Side-chain substitutions in a minibinder against a bacterial HAD family hydrolase

The starting design is a helical minibinder of 89 residues that rests its third and fourth helices against a bacterial HAD family hydrolase.

Target sequence: MIKALIFDFDGTILDTESQEYQALKEIFEDHGCELPLEVWGKCIGTHNVFDPYEYLEEQYKQPVNHDELREKRVNRSHSLIHEQEALPGVIAYLEAAKEMGLKIGLASSSTRSWVTGHLERIGLLHYFETIKTSDDVEQVKPNPALYVEAAKALGVKPEEAVAFEDSLNGAKAAKAAGMHCVVIPNPVTKHMNFDEMDLVLESLAEKELHQLLSTFK

Starting binder sequence: MTEQEAPGNNYPVLQLARRVNPAAYREYFDLAFELRRLQRILKYGGGGVSEEEVQRINRRILELSKQLQRQFDEFVQLYLAEMRRREQQ

Predicted structure:
Amino acid sequence: MIKALIFDFDGTILDTESQEYQALKEIFEDHGCELPLEVWGKCIGTHNVFDPYEYLEEQYKQPVNHDELREKRVNRSHSLIHEQEALPGVIAYLEAAKEMGLKIGLASSSTRSWVTGHLERIGLLHYFETIKTSDDVEQVKPNPALYVEAAKALGVKPEEAVAFEDSLNGAKAAKAAGMHCVVIPNPVTKHMNFDEMDLVLESLAEKELHQLLSTFK
Amino acid sequence: MTEQEAPGNNYPVLQLARRVNPAAYREYFDLAFELRRLQRILKYGGGGVSEEEVQRINRRILELSKQLQRQFDEFVQLYLAEMRRREQQ
């Protein structure tokens, strides 16, 4: 019987990922250049293989100031993120969970200050009985520790929890912890193989929480 | 640690740090950017990143997260001191 919901933060509660892409895309467009989403996905998924500012220079045909553009990118992404509210269906799920007496936790590879700062801004911090972040564990996702620690803090067995994730490696962390996992992919992750996951949705607004929980035994 | 002890809105804390100690703010900013970059590698990297490299990146993420938290805590102390100063006026 399900007793807890445990949410990922970035890309699951708040769309931080699209805003970071948009910020860099705007820098390319300011130079008369293009940053396709596929290229962005390769850039953020590889270590030291692809440098977006070198890619920009290849199109622009002139050197650019990498430090200046990095600062512009980050300032712009933070500004865009501050304009965002919770993703569709998130508030409805939190309210339904509260009404059903379910425990609510959060497990994020991000810092506590990032997570709690944005949750406070969008008015959702009070829903979460526990928040586990990179500050609380020896390894972040795909290591299961964040989810294990969240379940412990809620006093539930892993199999009594449903995790919500937007990425394959985040979902792997939840499954490795022994939880059920519902995935709501983003445009970069939607082509990944989620066959091992319990359910894949386009949005939490697609299915009411009661209906979703009826699929778990 | 106390999961109910939220720091509130981080923006005023960071805005004050930027005004009062821009060098420390710049360092925090650069480290936060590197942290986000590494997190995305783990999030989106699929099978292209070896188990050893995942562990290495994970350790670096942990190190940066702790450093950023210590620096942010210093910014919080700066902010609280400024608020106390304004109350005395």

On binder helix 3, Arg36, Arg40 and Lys43 form salt bridges within an acidic cluster made of target Asp10, Glu17, Glu20 and Asp166, while the binder's Phe29 and Phe33 lie against the target helix bearing Val74. Helix 4 contacts target His47 and the stretch from Ser134 to Pro142. All structures and effects described here come from calculation, and none was measured in an experiment. Each mutant is built on and compared with the current lead, initially the starting design.

1. E3D, D30A and L42K are made together. In the binder, Glu3 has no stable target contact, Asp30 grazes target Arg70, and Leu42 makes a backbone hydrogen bond to target Asn169. Predicted affinity decreases, and the mutant is set aside. No reliable pose emerges, and no single substitution can be blamed.

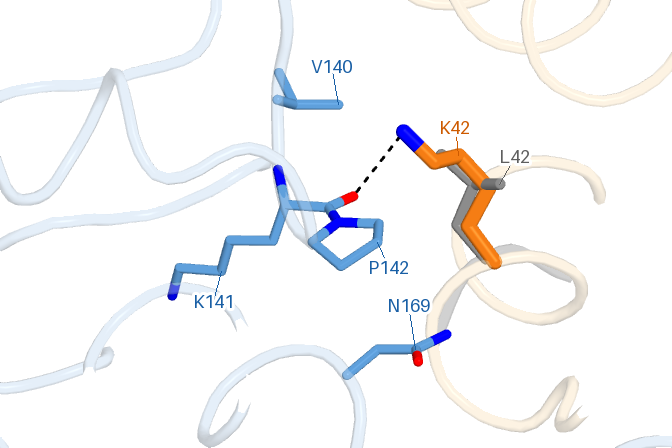
L42K near target Val140, Lys141, Pro142 and Asn169, with the old side chain gray, the new one orange and target residues blue. Throughout, dashed lines are the polar contacts of just the one model drawn; the discussion ignores those that don't recur across predictions.

2. R40F, L62A and S65M alter both main helices. Arg40 pairs with target Glu17 and Glu20, Leu62 rests on target Glu138, and Ser65 hydrogen-bonds to target Ser134. Computed binding goes down sharply. The complex cannot be modelled confidently; removing a positive charge from the acidic cluster is plausibly costly, but the three effects cannot be separated.

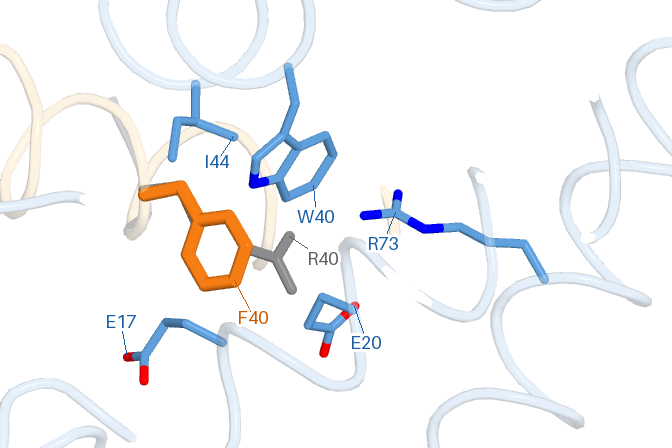
R40F among target Glu17, Glu20, Trp40, Ile44 and Arg73.

3. Q4M replaces a helix 1 glutamine that has no lasting contact with the target. Predicted affinity is essentially unchanged, so glutamine stays. Methionine finds no partner either, which probably explains the indifference.

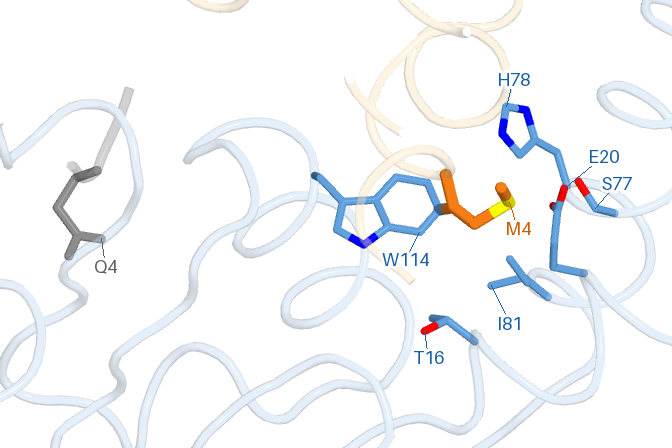
Q4M, with the old binder overlaid on the new pose, and target residues including His78, Ile81 and Trp114.

4. M1V changes the binder's first residue, which also lacks a steady partner. The calculation shows no real preference, and the current lead stands. Valine likewise remains outside the interface.

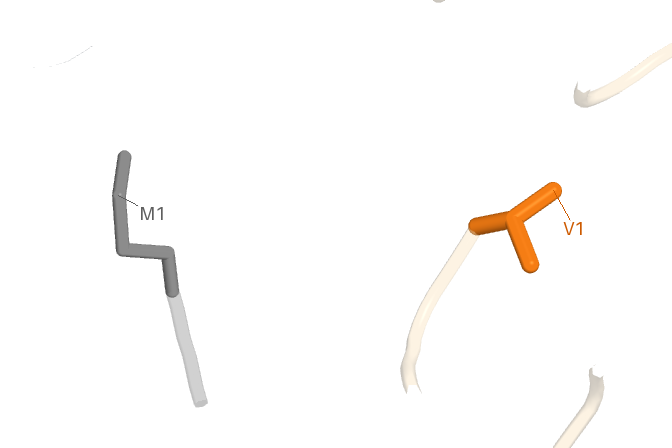
M1V, with the old binder overlaid on the new pose and no target residue near enough to draw.

5. S65E exchanges the helix 4 serine that hydrogen-bonds to target Ser134. The substitution is disfavored by the calculation. There is no dependable pose to inspect, but a longer, negative side chain may fit poorly beside target Asp135.

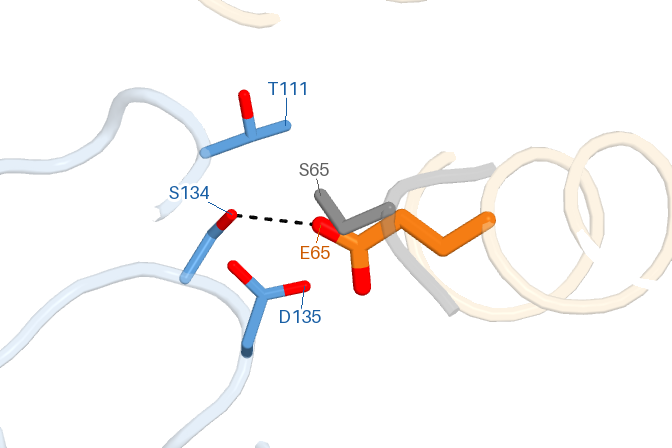
S65E beside target Thr111, Ser134 and Asp135.

6. L62F puts an aromatic ring where helix 4 leans on target Glu138. Predicted affinity increases, and this mutant becomes the current lead. Phe62 covers both Val137 and Glu138 of the target, suggesting that the broader side chain fits this loop better. Nearby, binder Ser65 gains packing against target Ser134, while binder Asn58 loses its packing against target Val140.

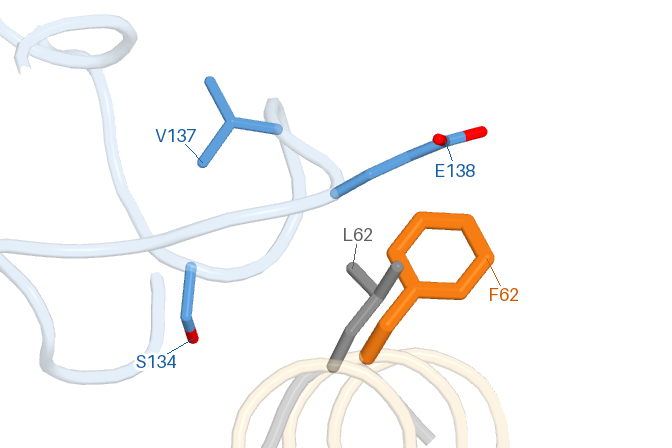
L62F with target Ser134, Val137 and Glu138.

7. N10I replaces a helix 2 asparagine that lies against target Ser113 and hydrogen-bonds to its backbone. Computed binding holds about level, and the current lead is unchanged. Ile10 only brushes target Ser113 and Trp114, perhaps just offsetting the lost bond.

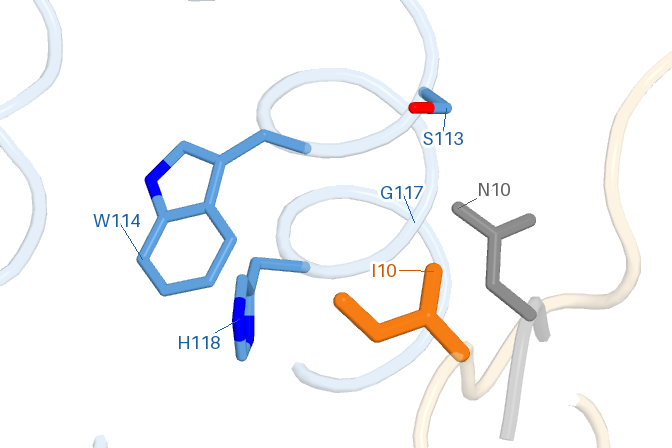
N10I with target Ser113, Trp114, Gly117 and His118.

8. I61N makes a polar residue of the helix 4 isoleucine that sits on target Val140. It is predicted to weaken binding and is dropped. Asn61 scarcely reaches the valine, so the likely cost is a lost hydrophobic contact. The backbone hydrogen bond from binder Gly45 to target Asn169 also disappears.

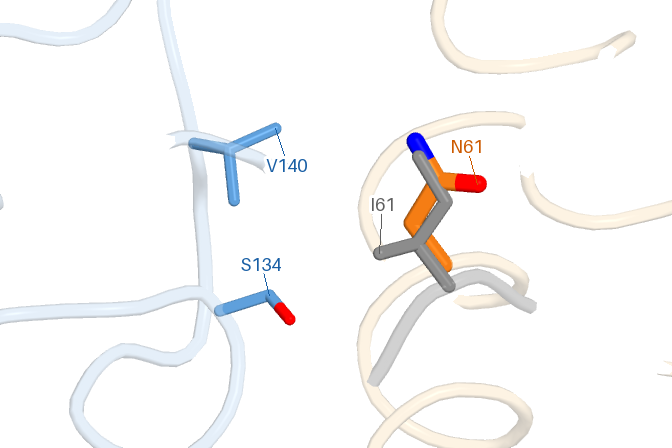
I61N near target Ser134 and Val140.

9. F33Y adds a hydroxyl to the helix 3 ring lying on target Arg70 and Val74. The change is computed to be neutral and is not kept. Tyrosine meets the same residues, and its hydroxyl apparently adds nothing useful.

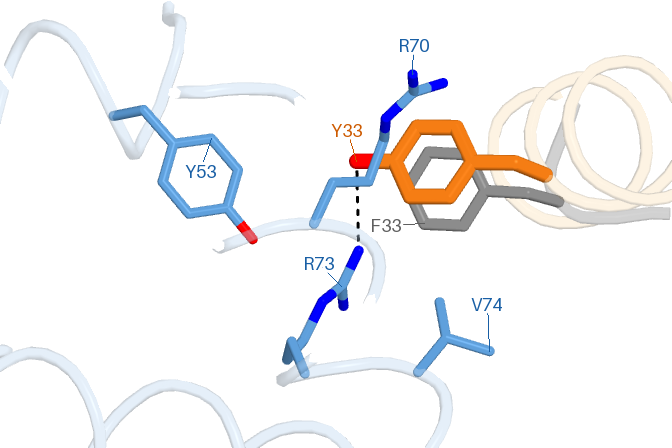
F33Y with target Tyr53, Arg70, Arg73 and Val74.

10. N58V replaces a helix 4 asparagine that contacts target Gln139 and hydrogen-bonds to the backbone of target Val140. The calculation strongly disfavors it. Valine still touches Gln139, but its side chain cannot hydrogen-bond, which probably accounts for much of the penalty. Binder Gly45 again loses its bond to target Asn169.

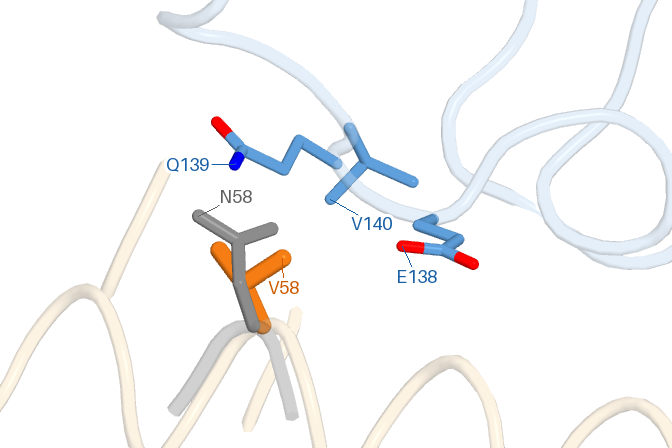
N58V alongside target Glu138, Gln139 and Val140.

11. Q69D introduces an acid on helix 4, where glutamine only skims target Asp135. Computed binding goes up, and Q69D joins L62F in the current lead. Asp69 hydrogen-bonds to the backbone of target Arg112 and Ser113 and to the Ser113 side chain. A carboxylate is a good acceptor, and these bonds seem to outweigh repulsion from nearby Asp135.

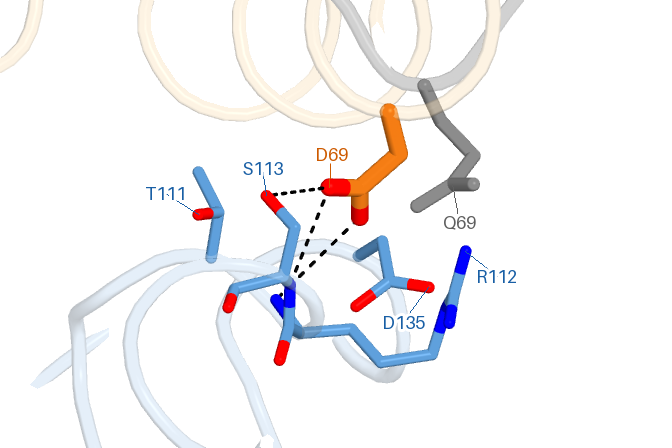
Q69D with target Thr111, Arg112, Ser113 and Asp135.

12. F72T shrinks the helix 4 residue resting on target Ser113. The substitution is computed to be unfavorable. Threonine keeps that contact, but binder Asp69 loses its bond to the backbone of target Arg112. The ring may help hold this region in place, and a salt bridge gained between binder Arg40 and target Glu17 evidently does not compensate.

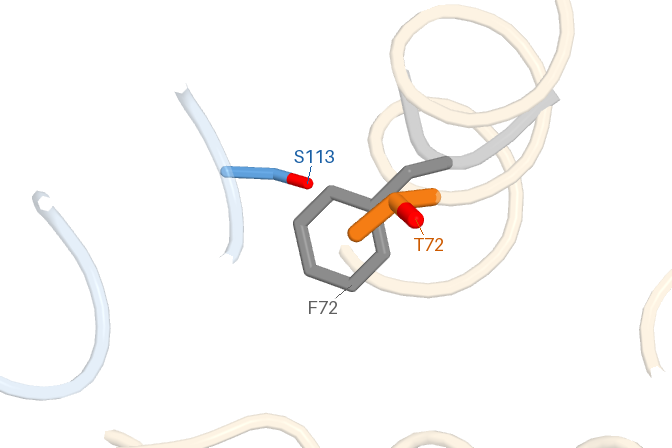
F72T next to target Ser113.

13. L35E places a charge on helix 3, where leucine lightly touches target Thr111. Predicted affinity decreases greatly. Glutamate gains no partner, and although binder Arg40 picks up target Glu17, binder Lys43 and Ile61 lose contacts with target Asn169 and Val140, respectively. An unpaired carboxylate may be costly so close to an already acidic surface.

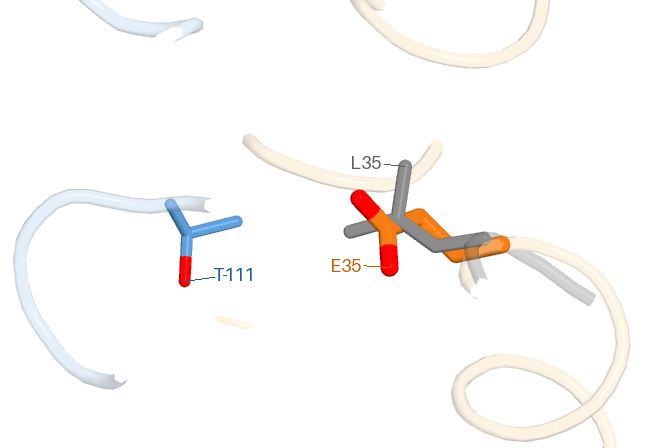
L35E next to target Thr111.

14. N10I is now made on the current lead carrying Q69D, where Asn10 still hydrogen-bonds to the backbone of target Ser113. It is predicted to strengthen binding and is carried forward. Ile10 settles against target Trp114, Gly117 and His118, a patch suited to a nonpolar side chain. Only Q69D distinguishes this mutant from mutant 7, so its bonds around Ser113 may position the isoleucine for closer packing.

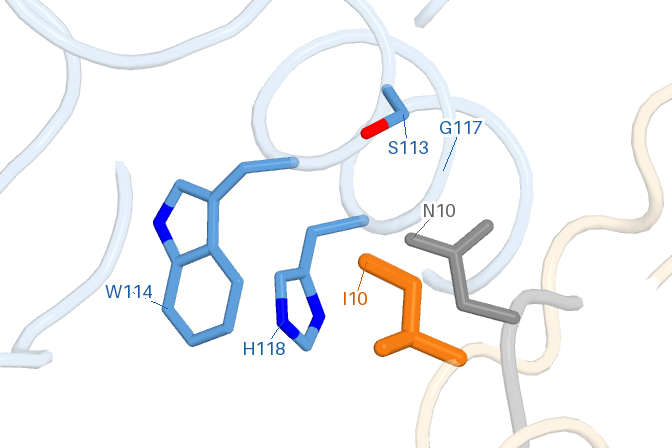
N10I amid target Ser113, Trp114, Gly117 and His118.

15. F33L removes the aromatic ring that meets target Arg70 and Val74. Predicted affinity stays about the same, and phenylalanine is retained. Leucine reaches both partners, as tyrosine does, so the site seems to need hydrophobic bulk more than aromaticity.

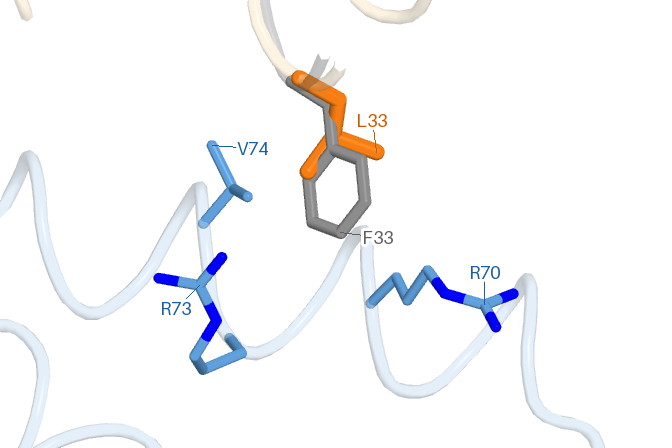
F33L with target Arg70, Arg73 and Val74.

16. P7R, L35H and L38F are combined. Pro7 on helix 1 grazes target Gly117; on helix 3, Leu35 grazes target Thr111 and Leu38 has no stable partner. The mutant is favored by the calculation and becomes the current lead. Arg7 remains marginal, His35 lies against target Ser110 and Thr111 and hydrogen-bonds to target Ser134, and Phe38 meets target His47. Binder Gln39 also shifts its hydrogen bond from target Ser109 to Ser110. Histidine may suit this hydroxyl-rich patch by offering a bond without glutamate's negative charge, but the gain cannot be assigned to any one substitution.

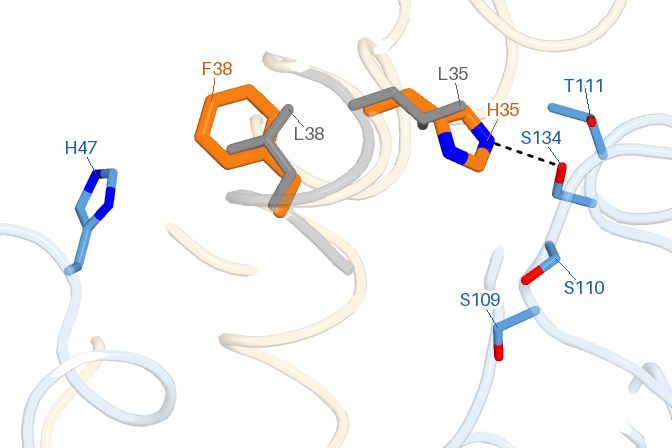
L35H and L38F with target His47, Ser109, Ser110, Thr111 and Ser134.

The best design of the series is mutant 16, which carries P7R, N10I, L35H, L38F, L62F and Q69D and is predicted to bind far better than the starting design.

Its sequence: MTEQEARGNIYPVLQLARRVNPAAYREYFDLAFEHRRFQRILKYGGGGVSEEEVQRINRRIFELSKQLDRQFDEFVQLYLAEMRRREQQ

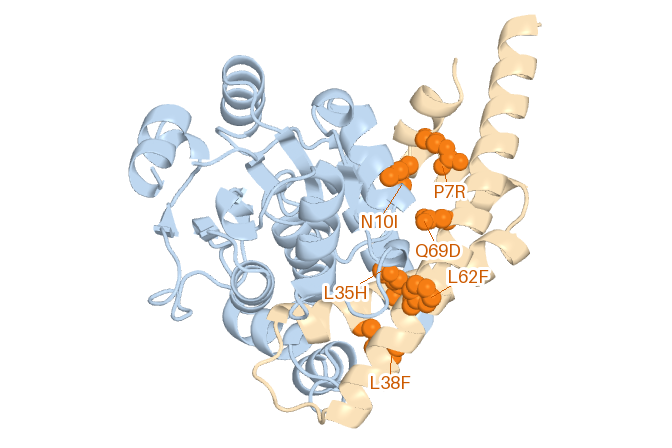
The whole final complex, with the target pale blue, the binder pale orange and side chains that differ from the start as orange spheres.

Against this target, the predictions favor a binder whose helix 3 presents positive side chains, Arg36, Arg40 and Lys43, to the acidic cluster, with binder Tyr44 both packing and hydrogen-bonding alongside. On helix 4 they favor short polar residues that bond to the target backbone at positions 58 and 69, a hydrophobic residue at 61, and aromatic rings at 62 and 72. Isoleucine at binder position 10 helps once Asp69 is present, and His35 and Phe38 are favored as a set with Arg7. Position 33 accepts phenylalanine, tyrosine or leucine, while the substitutions tried at 1 and 4 matter little. The calculations argue against glutamate at 35 or 65, against giving up the hydrogen bond at 58, and against small polar residues at 61 or 72.